Researcher: The binder covers a largely helical surface, rich in leucine and phenylalanine, on the nitrogenase-stabilizing/protective protein NifW from Polaromonas naphthalenivorans.

The target sequence is MENFLQQLKTLSSAEDFMQYFGVPFDQKVMNISRLHILKRFFQYLRQETPLAQTDELQMFTAYRALLTKAYGDFVTSTPAQEKVFKVFQDTDGKQHVTLDSLRASMPQRAAAA

The starting 71-residue minibinder is NNYSPREVKEALVKVLWRTMTKILKKLEDFKKMVRADPKLSEKRKKKIVEAFESSQAEPPPPEDKFMGLLN

In silico complex, binder last:
Amino acid sequence: MENFLQQLKTLSSAEDFMQYFGVPFDQKVMNISRLHILKRFFQYLRQETPLAQTDELQMFTAYRALLTKAYGDFVTSTPAQEKVFKVFQDTDGKQHVTLDSLRASMPQRAAAA
Amino acid sequence: NNYSPREVKEALVKVLWRTMTKILKKLEDFKKMVRADPKLSEKRKKKIVEAFESSQAEPPPPEDKFMGLLN
Repeated sequence: MENFLQQLKTLSSAEDFMQYFGVPFDQKVMNISRLHILKRFFQYLRQETPLAQTDELQMFTAYRALLTKAYGDFVTSTPAQEKVFKVFQDTDGKQHVTLDSLRASMPQRAAAA
Repeated sequence: NNYSPREVKEALVKVLWRTMTKILKKLEDFKKMVRADPKLSEKRKKKIVEAFESSQAEPPPPEDKFMGLLN
């Protein structure tokens, strides 16, 4: 069985972090705030006292709690975040083909599903 | 395996940096694509790019500086 360290190295998206740590999430929130959530997660990782002398399950559980906290900080939309969401909805039915053809990060427009 | 909690935290933070950098690269590429799209009006290009920039987290610094912030 791969150890915790090796499993972490496989993560490559914000959603991978949420799924790996078992943090339930709303895709609409992720579409708007994924970078903010990850930056906040880093800030919490900086502020935590060392997890010295703990096993991998305890480390996993502690990091899950920090990621859950970081996610929760962005569940409530701000007016700026709502404007971004509206812009994605407005472009989706007309010119989104260009966005889809390049597979830009525009998938954030996937309506909360 | 015999990794210390500190080594695991550092690996996590490195993967986190890589992930944030990939997200930012995709967002920059998306903004370039919007600016270059001949089917979007200039008003609409401006609205889309400004909405992204107004809601965007600041990018992380280069990896070595980012890892240094952990200390």

Modeller: Every structure and binding change here comes from computation, not from measurement. The binder's first helix lies across target Phe17, Leu38 and Phe41, its second meets target Val84 and Phe88, and its third reaches target Phe42 and Arg46. Each mutant is built on, and compared with, the best design so far, called the template.

Researcher: Take p.Ala57Thr/p.Glu58Gln, in a binder loop. Ala57 rests against target Leu35 and His36, with a backbone hydrogen bond to the latter, while Glu58 grazes target Lys39. What is the predicted binding consequence?

Modeller: Decline. Thr57 touches target His36 and Lys39 but lacks the hydrogen bond, and Gln58 remains peripheral. A branched side chain may fit this loop poorly, though the two replacements are not separated.

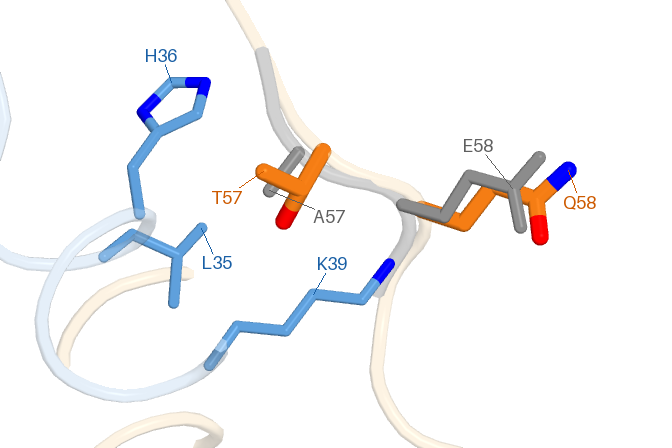
The p.Ala57Thr/p.Glu58Gln sites, with old side chains gray, new ones orange, and target Leu35, His36 and Lys39 blue. These views use one predicted model apiece and draw its polar contacts as dashes; the text counts only contacts that most of the models share.

Researcher: In p.Asp37Asn/p.Ala57Asn, the same alanine changes along with loop residue Asp37, which skims target Thr98. Does this mutant retain less predicted affinity than the template?

Modeller: Yes, it retains less. Neither asparagine holds a lasting contact. Losing the bond to target His36 is a plausible cause, but Asn37 may contribute.

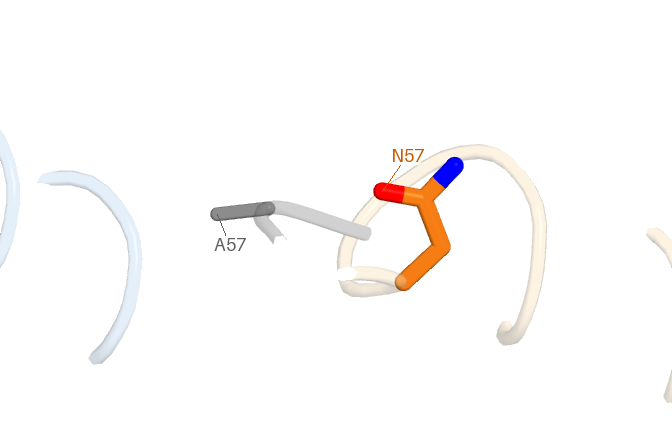
The p.Ala57Asn site, with the old binder laid onto the new pose and no target residue near enough to draw.

Researcher: On the second helix, p.Ile48His/p.Phe52His replaces Ile48, which has no consistent partner, and Phe52, which leans on target Phe88. Is this expected to be a better binder than the template?

Modeller: No, a poorer one. Neither histidine settles against the target, and the binder shifts. More polar rings probably suit this hydrophobic area less well, though either could be responsible.

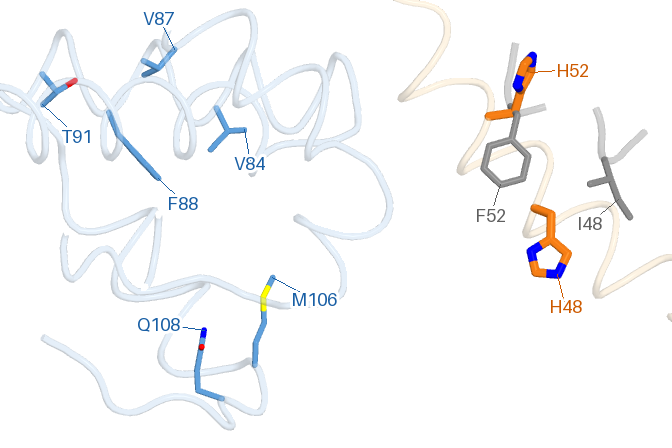
The p.Ile48His/p.Phe52His sites with target Val84, Val87, Phe88 and Thr91.

Researcher: In p.Val15Ala/p.Ala57Asp, Ala57 changes alongside first-helix Val15, which touches target Leu11 and Phe17. Is the binder improved?

Modeller: It appears not; predicted binding worsens. Both new residues make only faint contact, and the bond to target His36 disappears. All three mutants lacking Ala57 fare worse, which suggests that alanine suits the loop, although each carries another replacement.

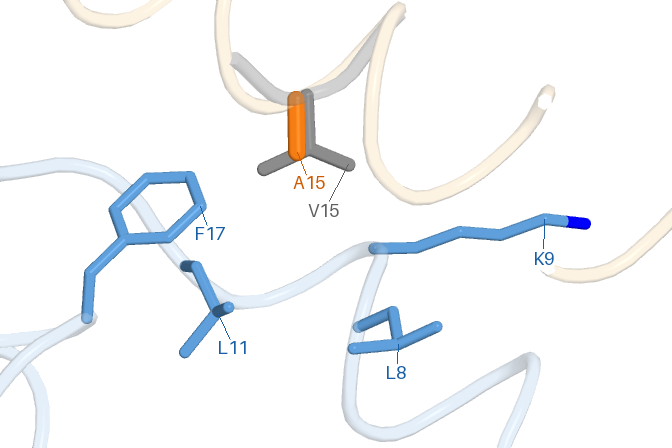
The p.Val15Ala site with target Leu8, Lys9, Leu11 and Phe17.

Researcher: Then p.Val15Ala/p.Ser55Lys pairs that valine replacement with one at second-helix Ser55, which brushes target His36, Ala80 and Val84. What is the computed effect on binding?

Modeller: None. The binder shifts, Ala15 again makes little contact, and Lys55 gains a backbone hydrogen bond to target His36. Either Val15 is dispensable or the two changes offset each other.

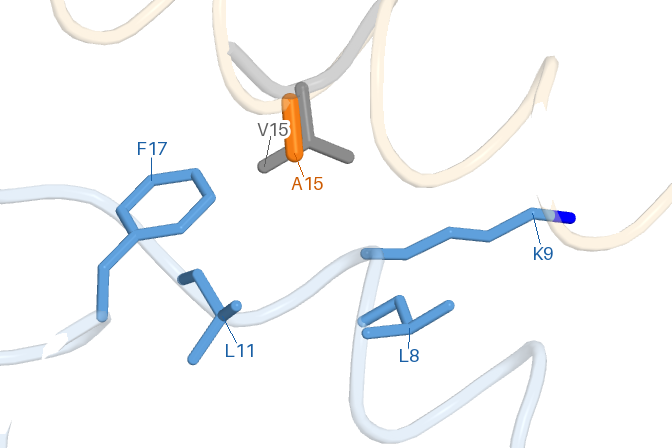
Target Leu8, Lys9, Leu11 and Phe17 around p.Val15Ala.

Researcher: With p.Leu12Val, the residue replaced sits on the first helix among target Leu8, Phe17, Phe21, Phe41, Leu45 and Tyr63. Does this mutant retain less affinity?

Modeller: Yes, it is predicted to retain less. Val12 no longer reaches target Phe17, Phe21 or Leu45, and the binder moves. Valine is one carbon shorter and probably underfills this aromatic pocket.

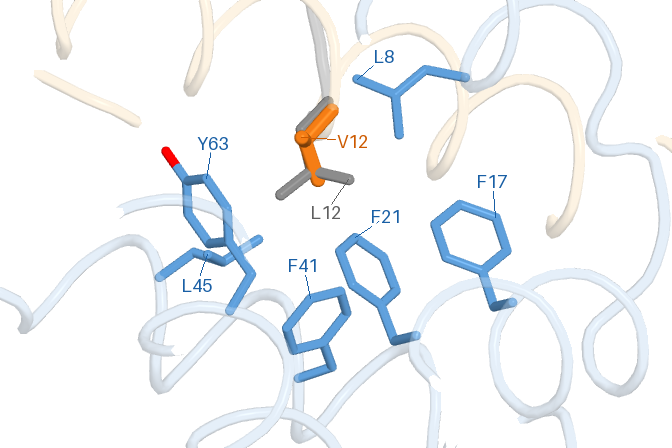
The p.Leu12Val site with target Leu8, Phe17, Phe21, Phe41, Leu45 and Tyr63.

Researcher: Also on the first helix is p.Val8Ile/p.Arg18Met. Val8 touches target Phe4 and Met59, and Arg18 hydrogen-bonds to the target backbone at Lys9 and Leu11. Is this version a better binder?

Modeller: No, they are predicted to be on par. Ile8 keeps the same partners, while Met18 loses the hydrogen bonds. Those bonds may matter little, unless isoleucine compensates.

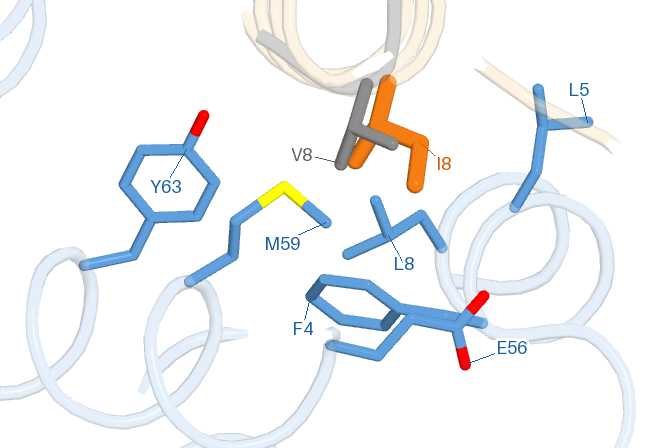
The p.Val8Ile site with target Phe4, Leu8, Met59 and Tyr63.

Researcher: In p.Val8Ile/p.Lys39Glu, the same replacement accompanies a charge reversal at binder Lys39, a loop residue without a regular target partner. Does that improve the binder?

Modeller: It appears not; modelled binding is about the same. The pose shifts, but Ile8 still meets target Phe4 and Met59 and Glu39 stays free, so neither seems to add anything.

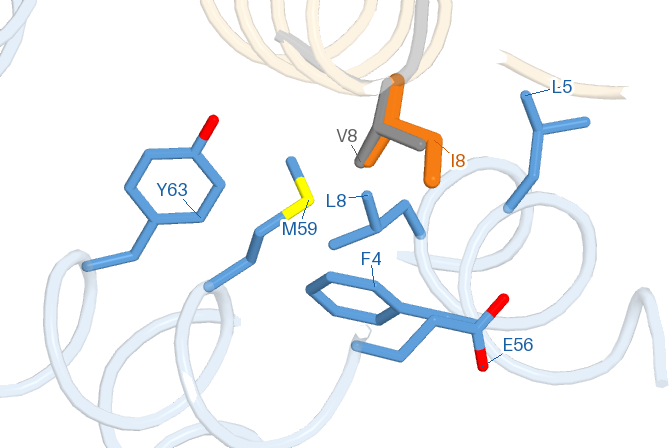
Target Phe4, Leu5, Glu56 and Met59 around p.Val8Ile.

Researcher: For p.Asp37Asn/p.Leu70Phe, Asp37 changes with third-helix Leu70, which lightly touches target Phe42, Leu45 and Arg46. Which word describes the predicted consequence?

Modeller: Decline. Asn37 is unengaged, and Phe70 presses against target Leu45 and Arg46, while binder Lys9 and Val13 lose their packing against target Leu45 and Phe42. The ring may crowd the first helix, but Asn37 also occurs in another poorer mutant and cannot be excluded.

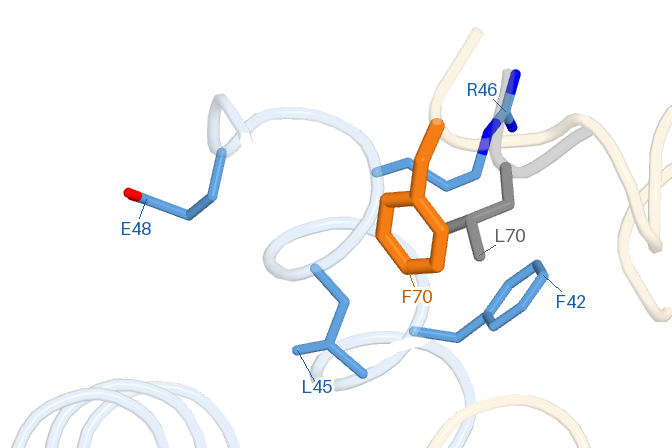
The p.Leu70Phe site with target Phe42, Leu45, Arg46 and Glu48.

Researcher: In p.Val8Ile/p.Ser54Leu, Val8 changes with second-helix Ser54, which has no stable target contact. Does this mutant retain less affinity than the template?

Modeller: No, it is predicted to hold slightly more, and it becomes the template. Ile8 keeps its usual partners. Leu54 meets target Val84 and forms a backbone hydrogen bond to target His36. Added hydrophobic contact there is a plausible explanation, though Leu54 is not assessed alone.

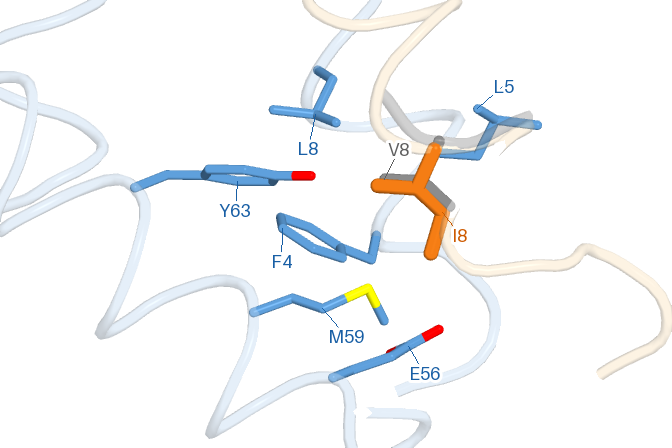
The p.Val8Ile replacement beside target Phe4, Leu5, Met59 and Tyr63.

Researcher: Consider p.Tyr3Arg/p.Lys9Val. Loop residue Tyr3 lies against target Leu5, and first-helix Lys9 both touches target Leu45 and bonds to its backbone. Is this a better binder than the new template?

Modeller: No, they are computed to be on par, so the template stays. Arg3 still touches target Leu5, while Val9 only grazes target Thr49 and Tyr63. The binder shifts and its Lys26 gains a salt bridge with target Asp92, perhaps balancing the loss.

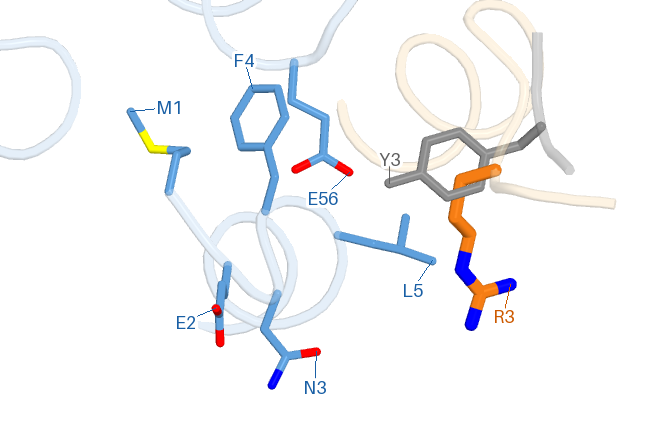
The p.Tyr3Arg site with target Glu2, Asn3, Leu5 and Glu56.

Researcher: In p.Met33Glu/p.Ser55Met, first-helix Met33 has no persistent contact in the template, and Ser55 skims target Ile32, Leu35, His36 and Val84. Is the binder improved?

Modeller: It appears so; predicted binding strengthens, and both replacements enter the template. Glu33 stays unengaged, while Met55 reaches target Ile32, Val84 and Phe88. A long, flexible, nonpolar side chain plausibly fills this patch better than serine, though an effect of Glu33 cannot be ruled out.

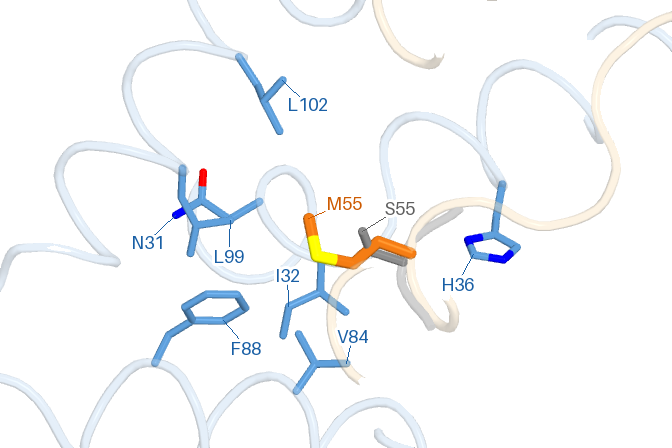
The p.Ser55Met site with target Ile32, His36, Val84, Phe88 and Leu102.

Researcher: With p.Phe30Leu, the first helix gives up a ring that touches target Thr98 and Leu102. What is the expected effect on binding?

Modeller: None. Leu30 keeps only the contact with target Leu102, so the ring seems inessential. The template retains Phe30.

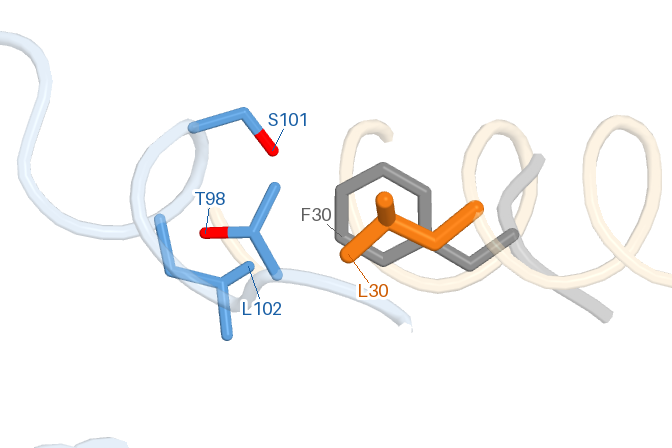
The p.Phe30Leu site with target Thr98, Ser101 and Leu102.

Researcher: And p.Ile8Tyr replaces the isoleucine lying against target Phe4 and Met59. Does that mutant retain less affinity?

Modeller: No, its predicted affinity is about the same, and Ile8 stays. Tyr8 additionally reaches target Leu8 and Tyr63, but binder Ala11 loses target Leu5, among other changes. The site seems to tolerate extra bulk without rewarding it.

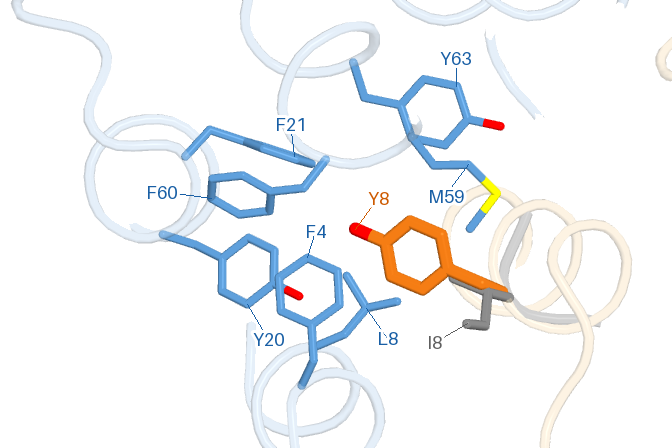
The p.Ile8Tyr site with target Phe4, Leu8, Met59 and Tyr63.

Researcher: In p.Val15Ser, a small polar residue replaces the valine touching target Leu11 and Phe17. Is this version a better binder than the template?

Modeller: Yes, it is predicted to be slightly better, and it becomes the template. Ser15 trades those contacts for a hydrogen bond to the backbone of target Leu8. Its hydroxyl probably satisfies a backbone carbonyl, which neither a valine nor an alanine side chain can do.

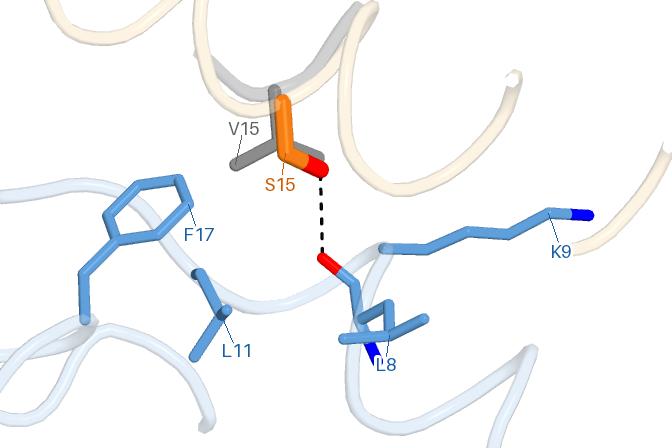
The p.Val15Ser site with target Leu8, Lys9, Leu11 and Phe17.

Researcher: Which design ranks highest overall?

Modeller: The one carrying p.Val8Ile/p.Val15Ser/p.Met33Glu/p.Ser54Leu/p.Ser55Met. It is predicted to bind far better than the start, with a confidently modelled interface.

Its sequence is NNYSPREIKEALVKSLWRTMTKILKKLEDFKKEVRADPKLSEKRKKKIVEAFELMQAEPPPPEDKFMGLLN

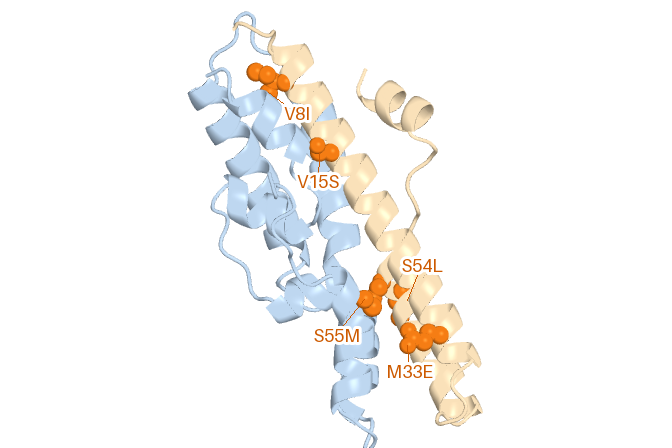
The final complex, with the target pale blue, the binder pale orange, and side chains that differ from the start as orange spheres.

Researcher: What does this target want from a binder?

Modeller: The predictions favor a hydrophobic face on the binder's first helix, with Leu12 and Leu16 against target Phe17 and Phe41, and Met20 against target Leu35 and Leu38. Beside that face, binder position 15 slightly prefers serine, which can bond to the target backbone, while positions 8 and 30 accept aliphatic or aromatic side chains.

On the second helix, they favor designs with nonpolar Phe52, Leu54 and Met55 covering target Ile32, Val84 and Phe88, plus a backbone hydrogen bond to target His36. Binder Phe66 and Leu69 cover target Phe42.

The clearest thing to avoid is shortening binder Leu12. Paired replacements also argue, less firmly, against larger polar residues at binder position 57, histidines at 48 and 52, and phenylalanine at 70 together with asparagine at 37.